Q: The target is Leucine rich repeat containing 20, from Sauria.

Target sequence: MGSCTDWLSFALPPLPPPAPLCWISSIPPGRGEAAVAALHHGLPRRCVELQRRRAKDQLALAFRSSQSVFLVGRDCMEKKMGEAVARVARKVNETVENKADSLDLADCKLVTFPIALYKVMRHVSEGIHLITLANNELKSVTSKFITTFSQLRELNLEGNCIHRLPEEVRTLLHLRVINLSRNKFSHFPEQLTSLPALETINLEENEIADVPVEKLATMESLQSVNLKSNPVNDEIRVIARPLIKFDLLTSPAAPRV

Starting minibinder: MDREEIKEMLEKLYERSEDDEDMRSDVLFLKYMFENFFNNGDEEPVKDLTKLIKAMYKYFFDD

Predicted starting complex, target first:
Amino acid sequence: MGSCTDWLSFALPPLPPPAPLCWISSIPPGRGEAAVAALHHGLPRRCVELQRRRAKDQLALAFRSSQSVFLVGRDCMEKKMGEAVARVARKVNETVENKADSLDLADCKLVTFPIALYKVMRHVSEGIHLITLANNELKSVTSKFITTFSQLRELNLEGNCIHRLPEEVRTLLHLRVINLSRNKFSHFPEQLTSLPALETINLEENEIADVPVEKLATMESLQSVNLKSNPVNDEIRVIARPLIKFDLLTSPAAPRV
Amino acid sequence: MDREEIKEMLEKLYERSEDDEDMRSDVLFLKYMFENFFNNGDEEPVKDLTKLIKAMYKYFFDD
């Protein structure tokens, strides 16, 4: 739920929830500074005789009944988004102020890692070893994220909408644990097979059928690969058994019909 | 609370980010959330946002 989903042109028919850029998607009313203003008003006067706000701080107006329903839904989404924004600010401030080695941005409604945070965190990013972005709405992880947090030992991306990793993941030489469960991978992210320190891969609840068993078998630090709730081919278990020394967790494909 | 000072910082951040639409979108949203929290009397979110906005401003204008 990006910030702009509640931007649904309150004076105009609501737009479908946009894909937000980070919290903030493309501006729903199509007006820059008006994105903030449009959250409240924008409907024609002839349909609503109650509120007549113009100027910079006045927002959309709506039909009486439509406005009431829309405002209730908007207020709920705006409150939840506000809580997420405040949580991000607090967590980032705490990490920077304390020079912490971890950053916890779980459940923050993020569609991407906010570009401003790279600048705010530039002096502490190499000291961060643990990041969680669990239960957000990320569709991708950028090269910038990986190169900025180059000293990660653990990365939790559970519960997002990710389907691939950037090649720069191969440069995370210290990464020991990666959680990619409940994402949209249809192919095994083979960048992980280049990681010399990687011990744990969690890919539970994805859409992966083929597993690069021979490449995984070469990984000296690997202890566990969780592929439960994936459509892994049955032959993979047979082929992998004599080759691997790590735990390979799989589950049968759900029956059809 | 220095509402007007923070508002001015956000305006300068917006102007400074002319070629970065992602940054501009973030700045506009921070302005909206700051004003919303401020008008609702939500002191803790205002403090948290204020710190973040000042850190962003320092990056662009104090270096």

All structures and binding effects here come from computation rather than measurement.

The first variant has L to M at binder position 49, where leucine grazes target V85 and A89. Is it predicted to enhance affinity, reduce it or leave it alone?

A: Reduce it. No reliable pose emerges, and such light contacts don't explain why. The starting design remains the template.

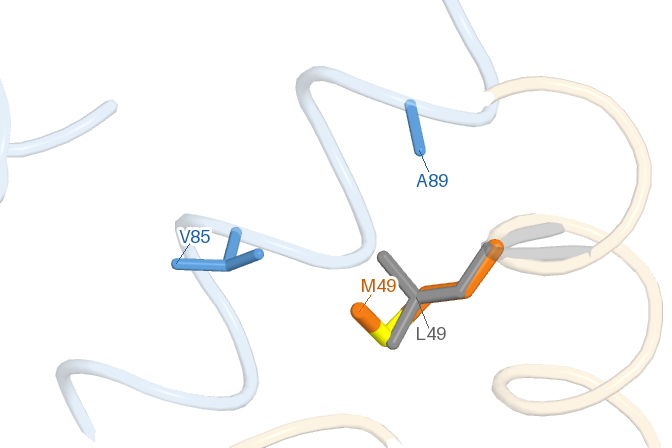
L to M at position 49, overlaid on the earlier pose near target V85 and A89, with the old side chain gray, the new orange and target residues blue. In every panel, a dashed line is a polar contact in that particular model; a bond that most other predictions lack is treated as absent in the text.

Q: Is predicted binding lost with F to A at position 37, whose ring rests on target G82 and A86?

A: Yes, it declines, and the pose becomes uncertain. Alanine probably cannot cover the shallow patch these small residues form.

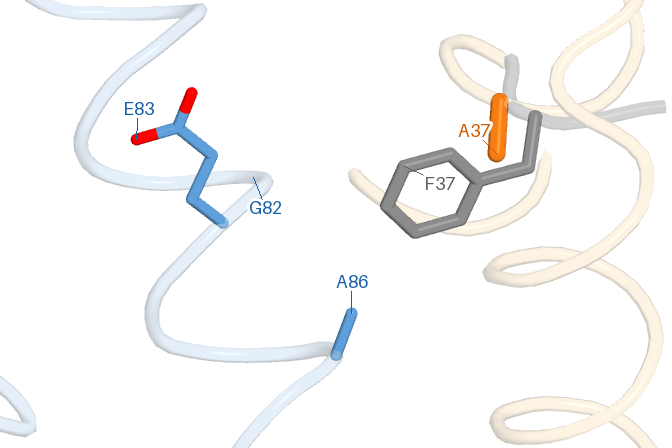
F to A at position 37, near target G82, E83 and A86.

Q: Classify the predicted effect of K to I at position 51 with A to Y at position 55. Lysine touches target N93 and salt-bridges E97; alanine touches target V120.

A: Greatly decreased binding, with no dependable pose. Removing the charge pair or adding a bulky ring could be responsible.

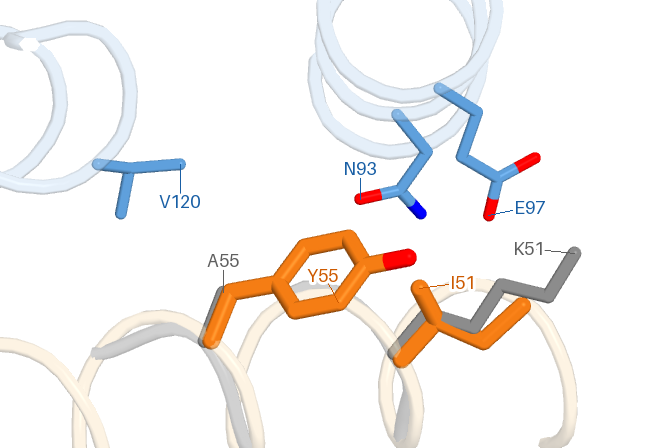
The edits at positions 51 and 55, overlaid on the earlier pose near target N93, E97 and V120.

Q: Categorise F to T at position 29, where the ring contacts target W7, W23, M81 and V85.

A: Strongly affinity-enhancing in the prediction, so it becomes the template. Threonine only brushes target C22 and V85, but the binder shifts: its D26 reaches target A116 and its M33 reaches M81, while its D63 loses a salt bridge to R122. The ring may have obstructed a better seating.

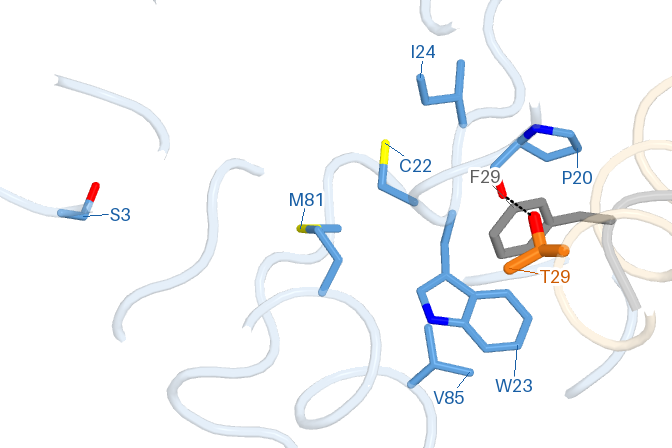
F to T at position 29, near target C22, W23, M81 and V85.

Q: Is binding lost with E to D at position 15, L to K at position 28 and F to L at position 37? Only F37 has steady contacts, with target G82 and A86.

A: Yes, predicted binding declines sharply. Leucine keeps only G82, which binder M33 lets go. Reduced coverage would fit the alanine result, though the other edits may contribute.

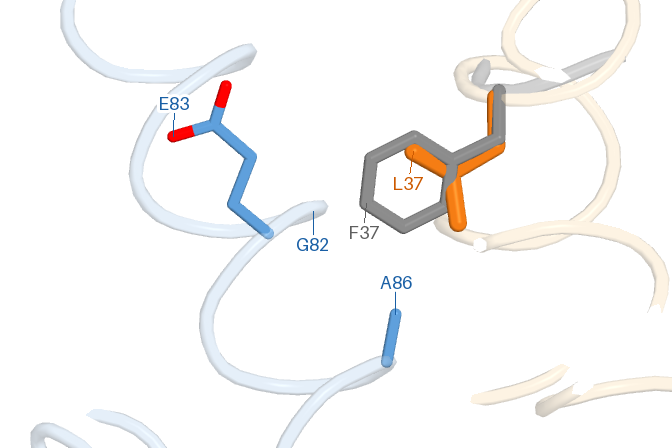
F to L at position 37 near target G82 and A86, with the old binder overlaid on the new pose.

Q: Classify D to S at position 26, T to P at position 29 and A to H at position 55. Aspartate touches target P114 and A116 and hydrogen-bonds to the I115 and A116 backbone; threonine grazes target C22 and V85; alanine meets V120.

A: Predicted binding is greatly decreased. Serine keeps the backbone bonds, proline meets target W7 and histidine bonds to E97, but binder M23 leaves target I115. Proline may distort the second helix, though its effect isn't isolated.

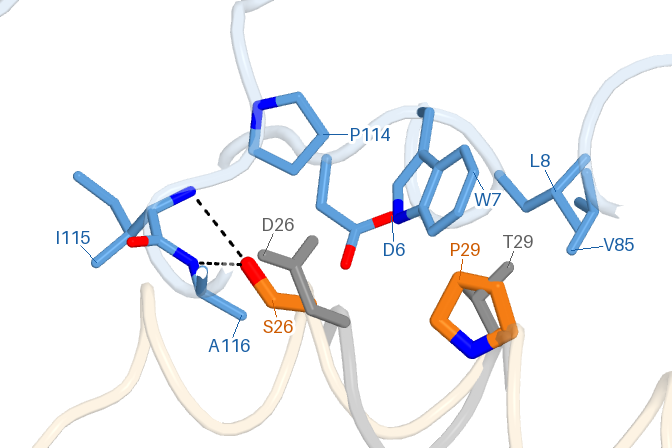
The edits at positions 26 and 29 near target W7, I115 and A116, with the old binder overlaid on the new pose.

Q: Categorise T to V at position 29 with K to L at position 51. Threonine skims target C22 and V85; lysine contacts target N93 and E97.

A: Strongly affinity-reducing, as modelled, with no trustworthy pose. Both variants lacking K51 fare badly, hinting that its salt bridge matters, but valine also removes threonine's hydroxyl.

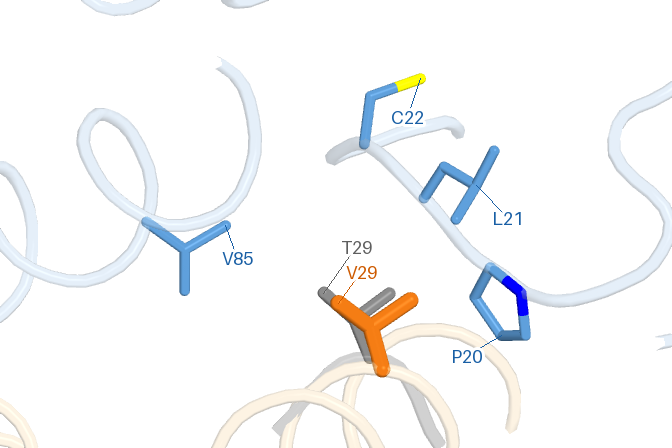
T to V at position 29, overlaid on the earlier pose near target C22 and V85.

Q: Is binding lost with D to E at position 26, L to V at position 30 and Y to F at position 32? Respectively, these residues hold the target's P114 to A116 stretch, touch W23 and graze E78.

A: No, it's predicted to be roughly preserved, and the template stays. Binder V30 and F32 make no steady contact, but glutamate retains both backbone bonds, which may matter more.

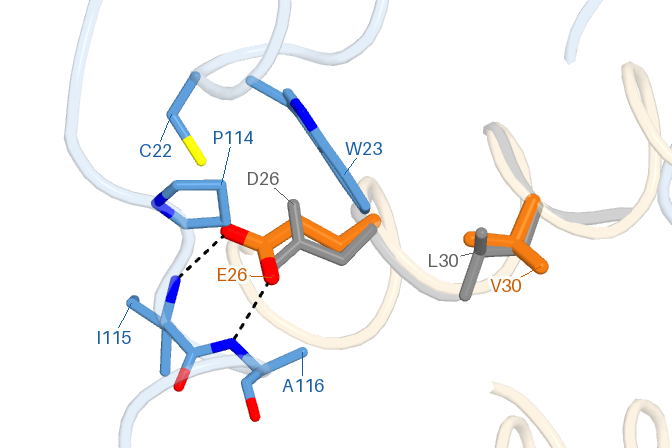
The edits at positions 26 and 30 near target W23, I115 and A116, with the old binder overlaid on the new pose.

Q: Classify S to T at position 17, E to P at position 21 and A to R at position 55. Only the alanine has a steady contact, target V120.

A: Increased predicted binding, and all three edits enter the template. Arginine lies against target V96 and V120, hydrogen-bonds to N93 and salt-bridges E97; binder D26 also bonds to target W23. Arginine's long stem and charged tip plausibly suit this mixed surface, though the other edits could help without touching it.

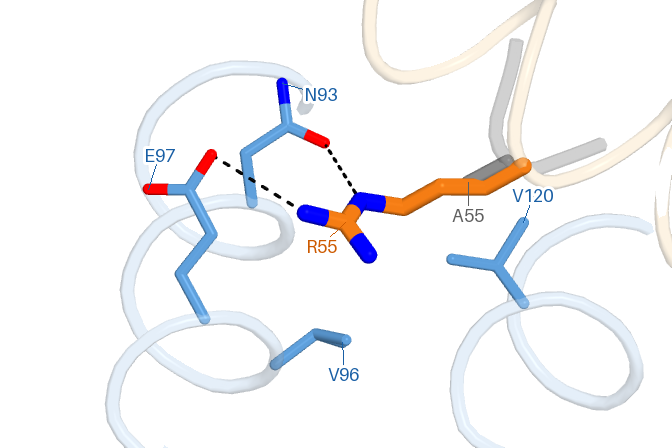
A to R at position 55, near target N93, V96, E97 and V120.

Q: Categorise P to I at position 45, which sits against target A86.

A: Strongly affinity-reducing, by prediction. Isoleucine still touches A86, but the binder moves, and its S25, T29 and F37 lose contacts. Proline may set the geometry early in the third helix.

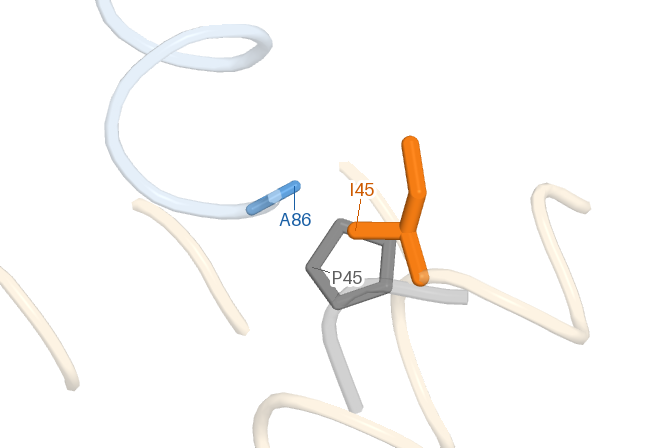
P to I at position 45, beside target A86.

Q: Is binding lost with K to S at position 58, which just brushes target R122?

A: No, it's expected to be about the same, so the template stands. Serine brushes R122 too, suggesting a peripheral position.

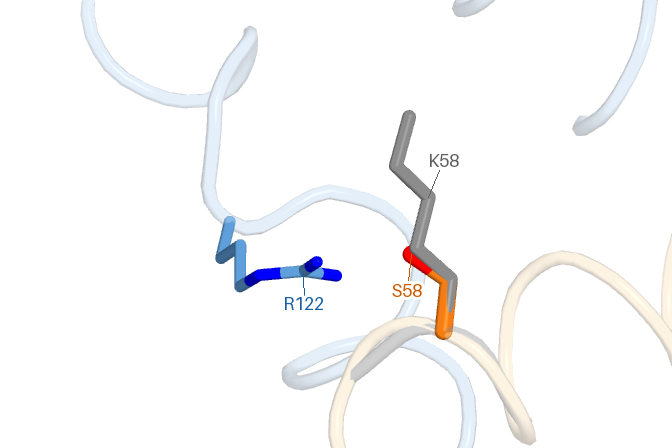
K to S at position 58 near target R122, with the old binder overlaid on the new pose.

Q: Classify S to N at position 25, L to E at position 52 and K to A at position 58. Respectively, these touch target C22, meet A89 and V120, and graze R122.

A: Computed binding is greatly decreased, and no pose is convincing. Burying glutamate among nonpolar residues is the likeliest cause, though it isn't tested alone.

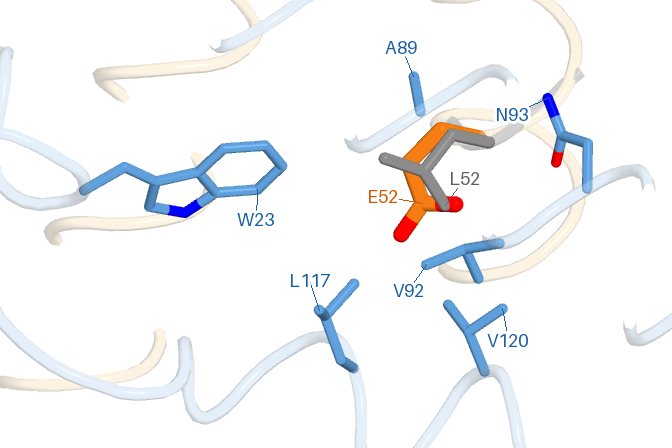
L to E at position 52, overlaid on the earlier pose near target W23, A89 and V120.

Q: Categorise M to Y at position 33 with N to Y at position 36. Methionine touches target L21, M81, G82 and V85; asparagine has no steady partner.

A: Affinity-enhancing in the model, and both join the template. Binder Y33 covers target M81, G82 and V85, Y36 reaches E78, and L49 settles against V85. The rings probably cover this target helix more fully, though neither can be credited alone.

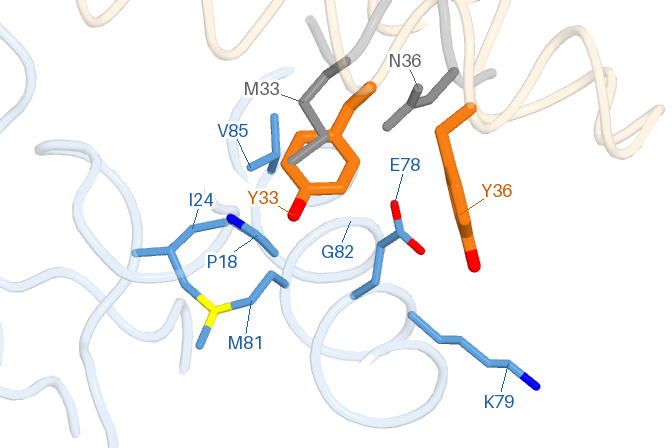
Tyrosines introduced at positions 33 and 36, near target E78, M81, G82 and V85.

Q: Is binding lost with S to W at position 25, F to N at position 37 and R to Y at position 55? Serine grazes target L21 and C22, phenylalanine covers G82 and A86, and arginine engages N93, V96, E97 and V120.

A: Yes, predicted binding falls steeply. Tryptophan finds no steady partner, asparagine only skims target G82, and tyrosine keeps nonpolar contact but loses arginine's hydrogen bond and salt bridge. These losses probably add up.

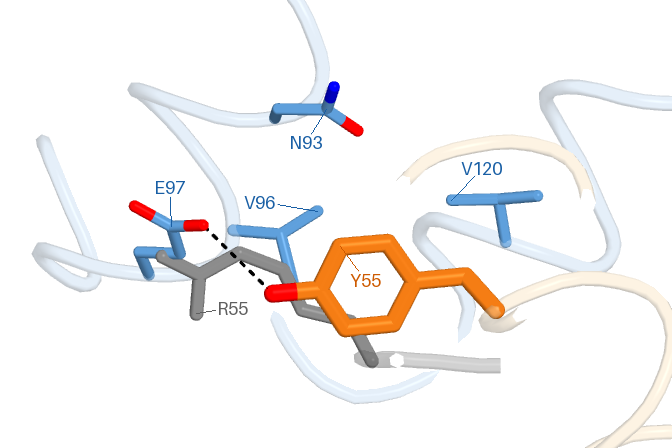
R to Y at position 55, near target N93, V96, E97 and V120.

Q: Classify T to S at position 29, Y to W at position 33 and R to V at position 55. Threonine now touches target W23, tyrosine covers M81, G82 and V85, and arginine spans N93, V96, E97 and V120.

A: Decreased, as predicted binding goes. Tryptophan adds target A11 and E78, but valine keeps only V120, and binder positions 26, 29 and 30 all leave target W23. Those losses may outweigh the larger ring's gains.

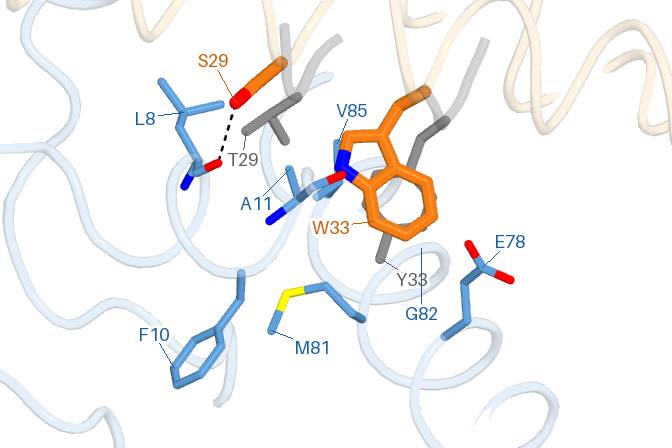
The edits at positions 29 and 33, near target L8, A11, E78 and M81.

Q: Categorise L to F at position 52 with Y to V at position 59. Leucine touches target W23, A89 and V120; tyrosine meets target K119 and R122.

A: About affinity-neutral in the prediction, leaving the template unchanged. Phenylalanine gives up target W23 but adds V92, A116 and L117, while valine keeps both of tyrosine's partners. Gains and losses may cancel.

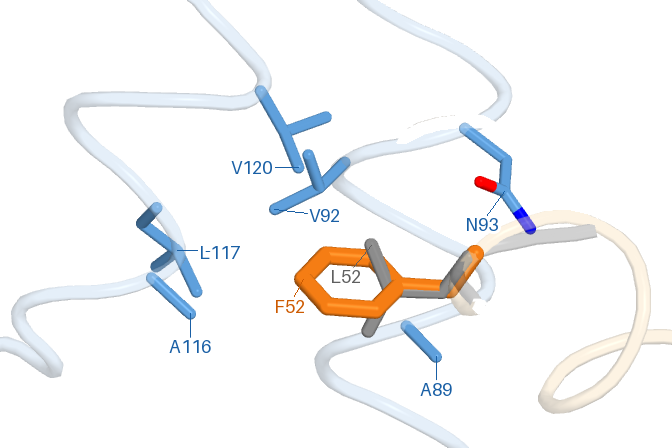
L to F at position 52 near target V92, A116 and L117, with the old binder overlaid on the new pose.

Q: Is binding lost with L to F at position 52 alone, where leucine contacts target W23, A89 and V120?

A: No, predicted binding is roughly preserved, and the edit isn't kept. The ring retains those partners and adds target V92, A116 and L117, but binder D22 loses target I115 and F37 loses A86. The pocket apparently accepts extra bulk without rewarding it.

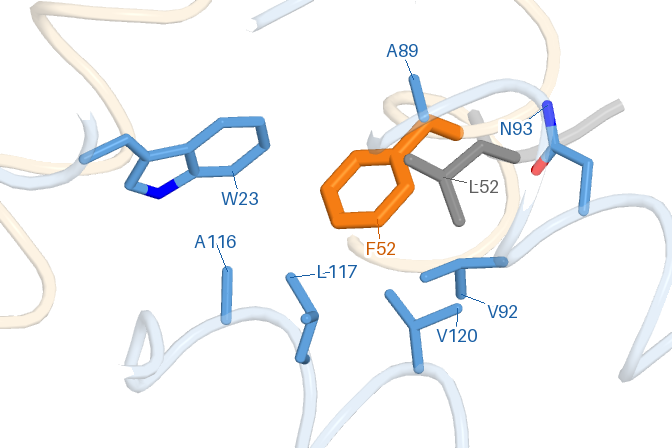
L to F at position 52, near target W23, A89, V92 and L117.

Q: Which design is best overall?

A: The template carrying T17, P21, T29, Y33, Y36 and R55, predicted to bind far better than the start, with a confidently modelled interface.

Final sequence: MDREEIKEMLEKLYERTEDDPDMRSDVLTLKYYFEYFFNNGDEEPVKDLTKLIKRMYKYFFDD

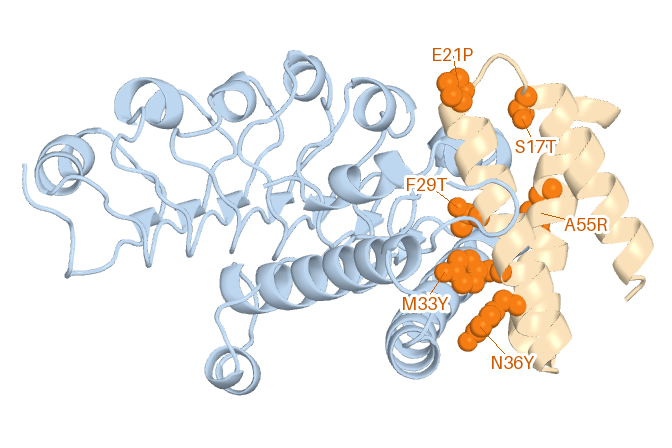
The final complex, with the target pale blue, the binder pale orange and side chains differing from the start as orange spheres.

Q: What does this target want from a binder?

A: The predictions favor aromatics at binder positions 33, 36 and 37 along the target helix from E78 to A86, and leucine or phenylalanine at 52 against target A89 and V120. They favor binder K51 and R55 beside target N93 and E97, and an acidic residue at 26 bonding to the target's I115 and A116 backbone. Threonine at 29 gives the clearest single gain, and binder P45 and L49 are best retained.

They disfavor phenylalanine at 29, a smaller residue at 37 and, less certainly because other edits accompany them, proline at 29, an acid at 52 and loss of positive charge at 51 or 55. Additional contacts alone do not ensure stronger predicted binding.